# Designing a nanobody against a Halopelagius DUF7344 protein

The target is a DUF7344 domain-containing protein from Halopelagius: MAVTENRTLPSEDLDEQLALLANDQRRAIVEILAEENRSHHVHLLAGWTAAEERGVPLDALPEQAVERMEVKLHHHHLPKLDEAGIVEYDAEENRAAPGPEMATARRLIESVRSARMN

The starting nanobody, numbered sequentially along its chain: QVQLQESGGGLVQAGGSLRLSCAASGNIDGNPWMGWYRQAPGKEREFVAGINDKGELYYADSVKGRFTISRDNAKNTVYLQMNSLKPEDTAVYYCAVNLRRRLFSFYEKKYWGQGTQVTVSS

A model of the two together, with the target as the first chain:
Amino acid sequence: MAVTENRTLPSEDLDEQLALLANDQRRAIVEILAEENRSHHVHLLAGWTAAEERGVPLDALPEQAVERMEVKLHHHHLPKLDEAGIVEYDAEENRAAPGPEMATARRLIESVRSARMN
Amino acid sequence: QVQLQESGGGLVQAGGSLRLSCAASGNIDGNPWMGWYRQAPGKEREFVAGINDKGELYYADSVKGRFTISRDNAKNTVYLQMNSLKPEDTAVYYCAVNLRRRLFSFYEKKYWGQGTQVTVSS
Repeated sequence: MAVTENRTLPSEDLDEQLALLANDQRRAIVEILAEENRSHHVHLLAGWTAAEERGVPLDALPEQAVERMEVKLHHHHLPKLDEAGIVEYDAEENRAAPGPEMATARRLIESVRSARMN
Repeated sequence: QVQLQESGGGLVQAGGSLRLSCAASGNIDGNPWMGWYRQAPGKEREFVAGINDKGELYYADSVKGRFTISRDNAKNTVYLQMNSLKPEDTAVYYCAVNLRRRLFSFYEKKYWGQGTQVTVSS
């Protein structure tokens, strides 16, 4: 059969995205990439993600917090988001960019944010 | 536009204390980040202590346990109580405010005070 088994049927994509976006760090990564809307080095993305998690500007962030987040991005978050099409993770160049499912992921995050404000 | 006025610097012997204050005025929406930074001669400016939009307190490792930051929201004023001062704490201390982006949680715009000199003699 020539049909490639894509794990991304419309309703399964949505369920999968909801499960992925239950994690606060992954939500932050998605929001950062959506706002900057371009490819970024993972080190910079890690800094922004760690700063957002802690509620501090980048220049107040301990260096080891960036290093710990960089490990998580490389080992866990970015591969998962890439698999779901939310980001495009280039491990060789150590970069990440918005993927084709970014628009759907943003809508889901906004829905969760809206519900929490109620 | 945010304007910052610092005060409280001076000369003190090692082991002594100083209290810095920074009054912020202007358009300060959204519970901004307010913090203290310092720059010693020949060194880059470094973070000392800060308070985020939720009132959580942050300190550089070099000052933990010796410095205490606090904020008076009614006066838009942040304070830095500096105890057990060491000669290594000698620097110009700057107050800074970062405003929150309206549509995002990121802090974006940073405003700096003019700085106040702290000198700790051995």

All structures and binding outcomes here come from a model, and none has been measured.

1. What does Trp33Met/Tyr58Trp/Phe106Ser do to the nanobody? Predicted affinity decreases sharply, so the starting design remains the incumbent. Originally, Trp33 in CDR1 rests on the target's Val56, Pro57 and Ala60, Tyr58 in CDR2 hydrogen-bonds to the backbone of target Arg54, and Phe106 in CDR3 meets target Ile32. The model cannot place the variant reliably, and no single replacement can be blamed.

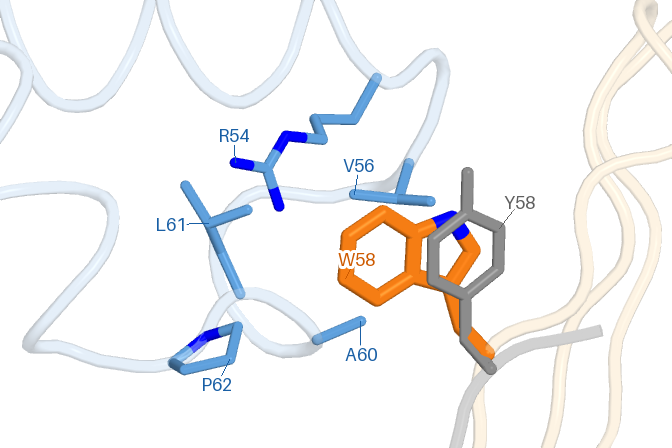
Tyr58Trp is shown with the old side chain gray, the new one orange, and target Arg54, Val56, Ala60, Leu61 and Pro62 blue. Each close-up shows one of several predicted models, with close polar atoms joined by dashes; the discussion ignores those that don't recur across predictions.

2. How does Arg101Tyr/Ser105Thr/Lys110Ser, all in CDR3, fare? Predicted affinity hardly moves, and the incumbent stays. Position 101 has no lasting target contact either way, 105 loses its hydrogen bond to target Glu52, and 110 loses its salt bridge to target Asp59. These polar links appear dispensable in this setting.

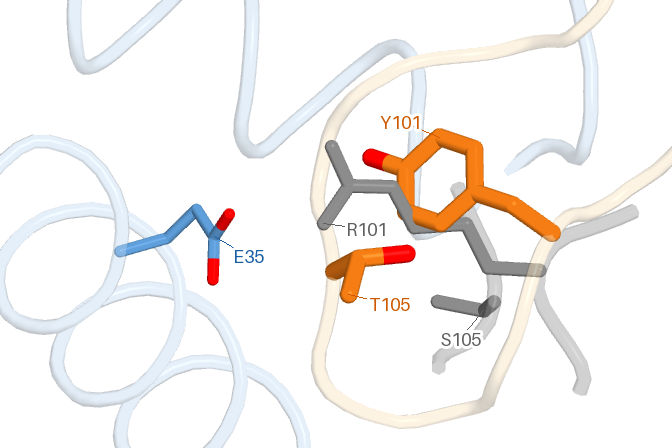
Ser105Thr and Arg101Tyr appear with target Glu35, the old binder overlaid on the new pose.

3. What comes of adding a hydroxyl in CDR3 with Phe104Tyr? The calculation has no real preference, and phenylalanine is kept. It lies against target Glu35, whereas tyrosine touches target Glu31 and Ile32 and hydrogen-bonds to their backbone. The binder's Tyr107 takes over at Glu35, suggesting an even exchange of contacts.

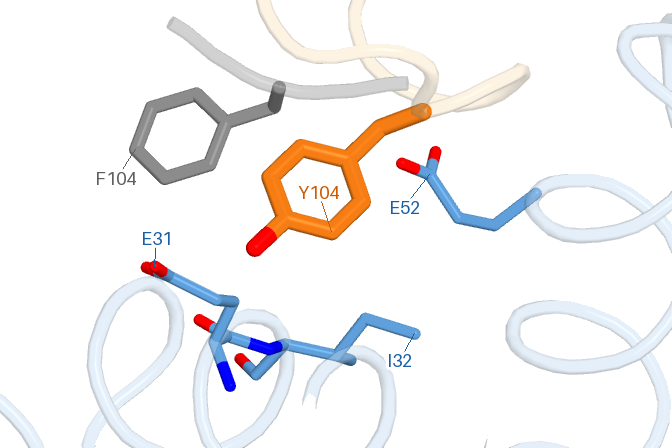
Phe104Tyr appears with target Glu31, Ile32 and Glu52, the old binder overlaid on the new pose.

4. And if Ser105Gly removes a CDR3 side chain? The variant is about as likely to bind, by the model, and is not adopted. Serine's hydrogen bond to target Glu52 gives way to a glancing contact, again suggesting that this bond contributes little.

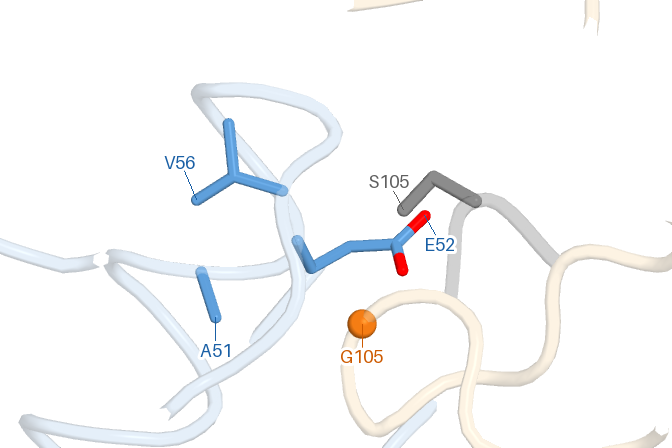
Ser105Gly appears with target Ala51, Glu52 and Val56, the old binder overlaid on the new pose.

5. What happens with Trp33Asn in CDR1? This is expected to be a much weaker binder and is discarded. Tryptophan covers target Val56, Pro57 and Ala60, while with asparagine no dependable binding arrangement emerges. A small polar amide is probably a poor substitute for a broad ring on this nonpolar patch.

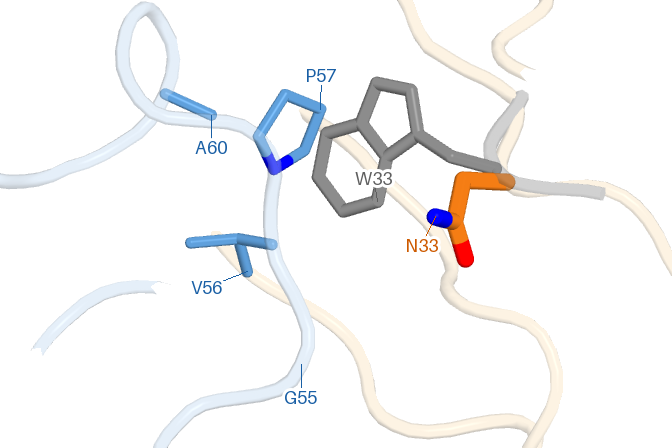
Trp33Asn appears with target Gly55, Val56, Pro57 and Ala60, the variant overlaid on the earlier pose.

6. Where does Phe104His in CDR3 lead? The modelled interface is about as good as before, so the incumbent stands. Histidine keeps phenylalanine's contact with target Glu35 and adds a hydrogen bond to it. That bond may only repay the cost of stripping water from both partners.

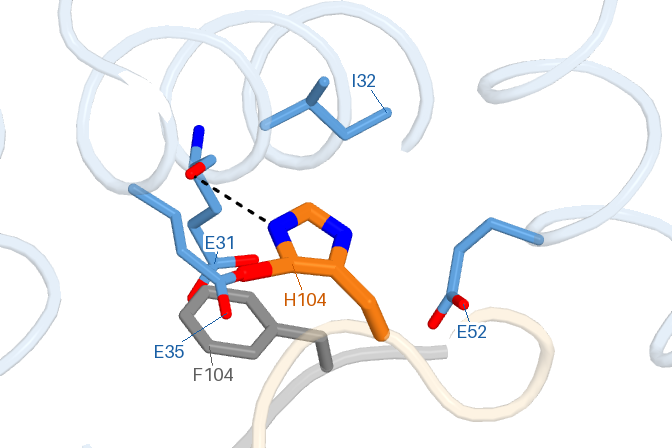
Phe104His appears with target Glu31, Ile32, Glu35 and Glu52, the old binder overlaid on the new pose.

7. How does a positive charge in CDR3, from Tyr107Arg, play out? Predicted affinity increases, and this variant becomes the incumbent. Tyrosine has no persistent partner, but arginine lies against target Glu36 and forms a salt bridge with it. Meanwhile, the binder's Lys110 takes over from its Asn98 in touching target Pro57. Matching the charge of an acidic stretch of the target plausibly explains the gain.

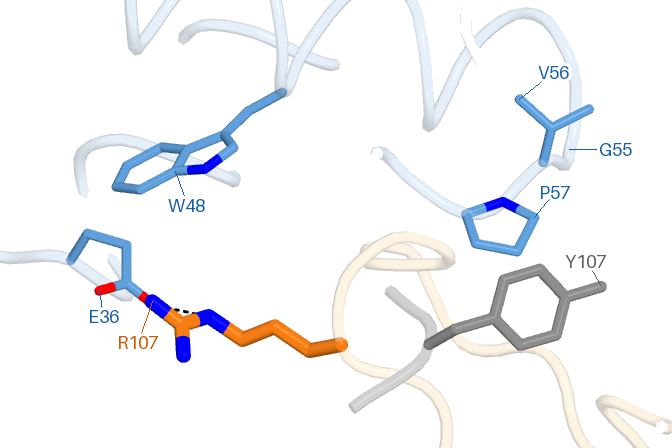
Tyr107Arg is shown with target Glu36, Trp48, Gly55, Val56 and Pro57.

8. What follows from Phe106Leu, next door in CDR3? The modelled interface deteriorates, and the step is rejected. In the incumbent, phenylalanine nestles against target Ile32, Trp48 and Leu58, while leucine holds no consistent contact. The binder's Phe104 shifts from target Glu31 to Trp48, and its Lys110 leaves target Pro57. In this version of the loop, the smaller side chain apparently fails to settle on the hydrophobic patch.

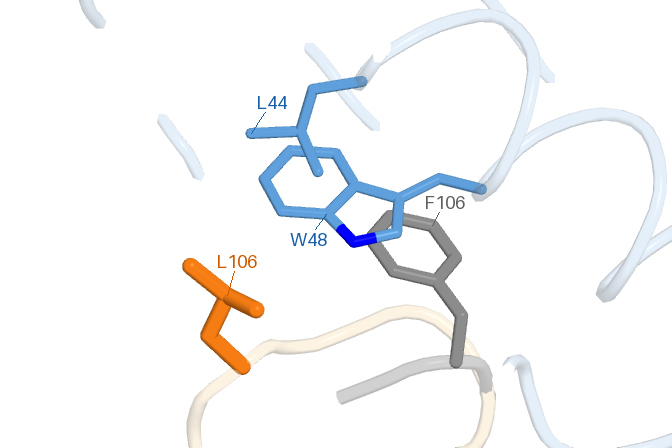
Phe106Leu appears with target Leu44 and Trp48, the old binder overlaid on the new pose.

9. What about Pro32Tyr/Leu103Pro/Lys110Arg, spanning CDR1 and CDR3? Predicted affinity is essentially unchanged, and none is carried forward. Tyr32 gains contact with target Gly55 and Val56, while position 103 loses a faint touch on target Glu52. Arg110 keeps the salt bridge to target Asp59 but not the contact with Pro57. Gains and losses may cancel.

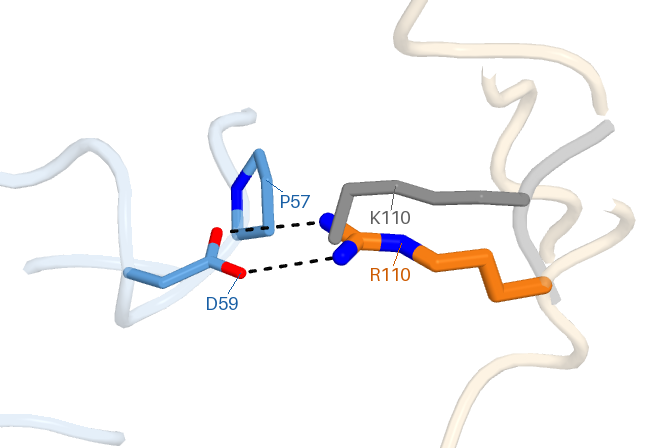
Lys110Arg is shown with target Pro57 and Asp59.

10. How does the model judge Tyr58Glu in CDR2? It finds the variant less likely to bind, so tyrosine stays. The ring lies against target Val56 and Pro62. Glutamate keeps Pro62 and forms a salt bridge with target Arg54, but gives up Val56. The charge pair seems to be worth less than the ring's nonpolar coverage.

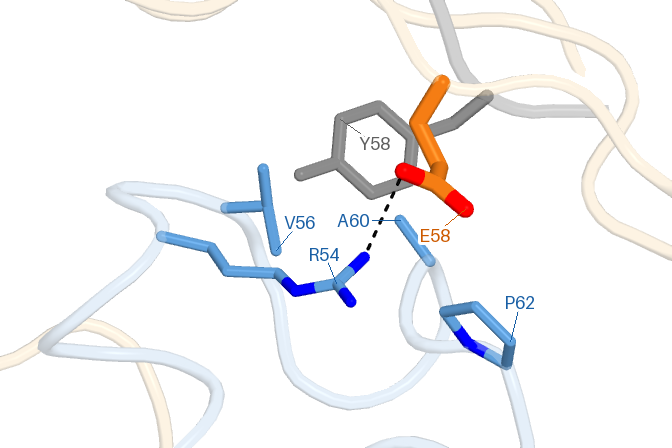
Tyr58Glu is shown with target Arg54, Val56, Ala60 and Pro62.

11. What is the effect of Trp33Lys in CDR1? It is strongly disfavored by the calculation and is dropped. Lysine touches target Gly55, Val56 and Pro57 but misses Ala60, which tryptophan reaches. The nanobody also shifts, and its Phe106 loses target Trp48. The ring at 33 may therefore help orient the whole binder in a way a flexible, charged chain cannot.

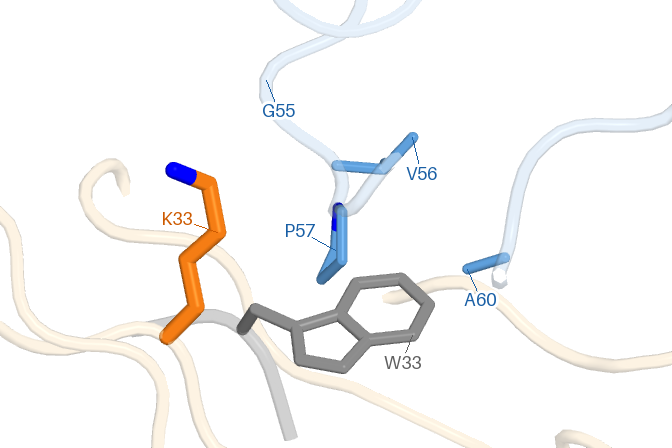
Trp33Lys is shown with target Gly55, Val56, Pro57 and Ala60.

12. What does Arg101Gly/Phe106Leu/Lys110Arg do in CDR3? The result is expected to be a stronger binder and becomes the incumbent. Leu106 touches target Ile32 and Trp48, as phenylalanine does, with Glu36 in place of Leu58. Arg110 preserves lysine's contacts with target Pro57 and Asp59, and position 101 still has no regular partner. Elsewhere, the binder's Arg102 gains a salt bridge to target Glu110, though near the like-charged Arg113, and the binder's Arg107 loses its bridge to target Glu36. Since leucine alone is disfavored in step 8, context evidently matters. Glycine might let the loop rearrange, but no replacement can take the credit alone.

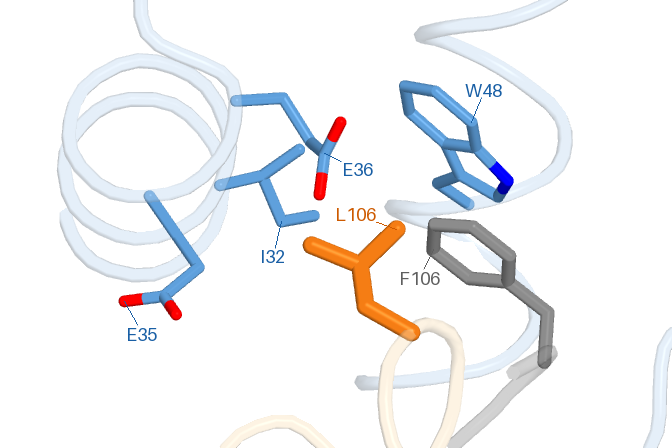
Phe106Leu appears with target Ile32, Glu35, Glu36 and Trp48, the old binder overlaid on the new pose.

13. What if CDR3 now receives Arg110His? Predicted affinity decreases, and arginine is retained. Histidine still touches target Pro57, but the salt bridge to target Asp59 becomes a hydrogen bond. A shorter, mostly neutral side chain probably suits that carboxylate less well.

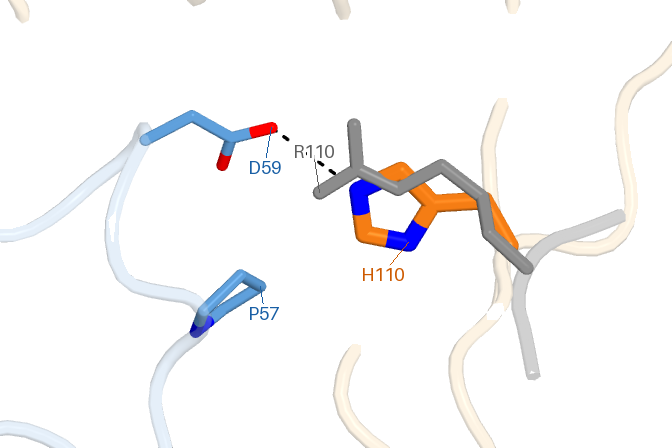
Arg110His is shown with target Pro57 and Asp59.

14. And Arg110Leu at the same site? The calculation disfavors it, leaving the incumbent in place. Leucine engages neither Pro57 nor Asp59 on the target, and the binder's Arg102 loses its bridge to target Glu110. A positive charge here seems useful in the present loop, although serine's acceptance in step 2 argues against a universal requirement.

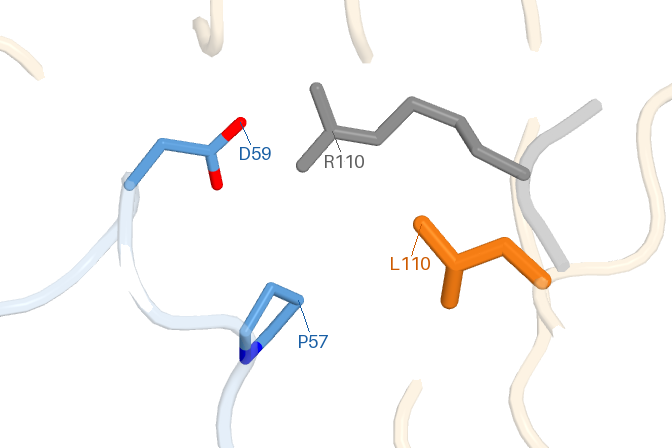
Arg110Leu is shown with target Pro57 and Asp59.

15. How does Trp33Phe in CDR1 compare? Predicted affinity stays about level, and tryptophan is kept. Phenylalanine covers the same target residues, Val56, Pro57 and Ala60. Set beside asparagine and lysine, this suggests that the patch needs a flat hydrophobic face, which either ring can supply.

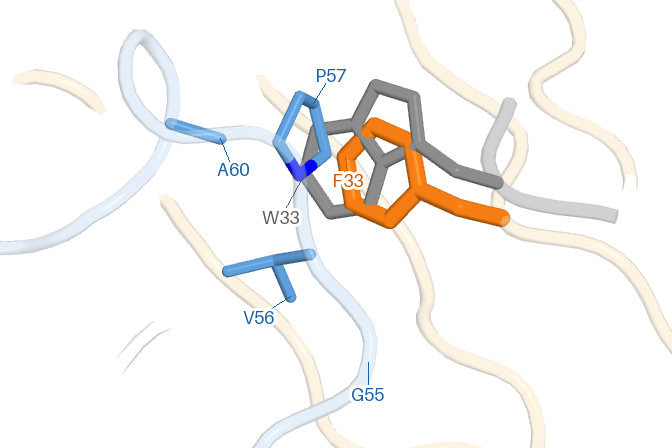
Trp33Phe is shown with target Gly55, Val56, Pro57 and Ala60.

16. What results from Tyr58Val/Leu103Lys/Phe104Arg, across CDR2 and CDR3? The modelled interface deteriorates greatly, and the incumbent holds. Val58 loses tyrosine's hydrogen bond to target Arg54 and only grazes Val56 and Ala60. Lys103 abandons leucine's contacts with target Glu31 and Glu35. Arg104 forms salt bridges with target Glu31 and Glu52, but leaves Gly55, Val56 and Pro57, where the incumbent's phenylalanine sits. The binder's Arg102 also loses its salt bridge. Lost packing probably outweighs the new charge pairs, though the replacements cannot be judged separately.

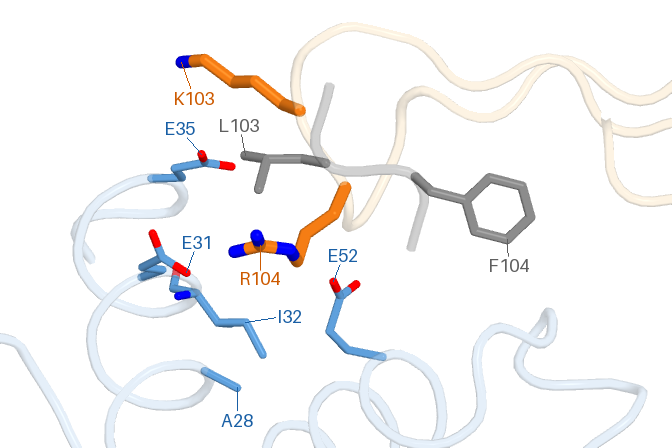
Phe104Arg and Leu103Lys appear with target Ala28, Glu31, Ile32, Glu35 and Glu52, the old binder overlaid on the new pose.

The best design overall comes from step 12 and carries Arg101Gly/Phe106Leu/Tyr107Arg/Lys110Arg. It is expected to be a stronger binder than the starting nanobody, and its interface is predicted with moderate confidence.

Its sequence is: QVQLQESGGGLVQAGGSLRLSCAASGNIDGNPWMGWYRQAPGKEREFVAGINDKGELYYADSVKGRFTISRDNAKNTVYLQMNSLKPEDTAVYYCAVNLRGRLFSLREKRYWGQGTQVTVSS

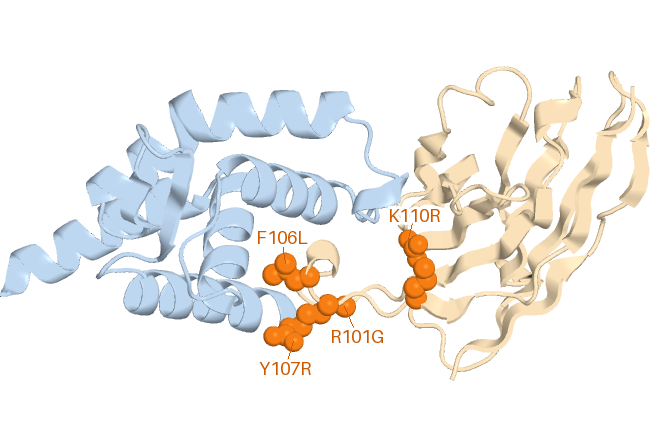
The final complex shows the target in pale blue and the binder in pale orange, with side chains that differ from the start as orange spheres.

What, then, does this target want? Above all, the predictions favor aromatic cover for its stretch from Gly55 to Pro62: tryptophan or phenylalanine at binder position 33 and tyrosine at 58, joined in the final model by Phe104. From the framework, Tyr37 hydrogen-bonds to target Asp59 and Phe47 meets target Ala60, though neither is varied. The target's Ile32 and Trp48 suit a hydrophobic residue at binder position 106, with leucine favored only alongside Gly101 and Arg110.

Around this core, the predictions favor well-placed positive charges. The binder's Arg107 pairs with target Glu36 at first and Glu35 in the final model, its Arg110 with target Asp59, and its Arg102 with target Glu110. The calculations argue against small polar or charged residues at binder position 33, against removing the charge at 110 in the final loop, and against trading aromatic packing for extra salt bridges.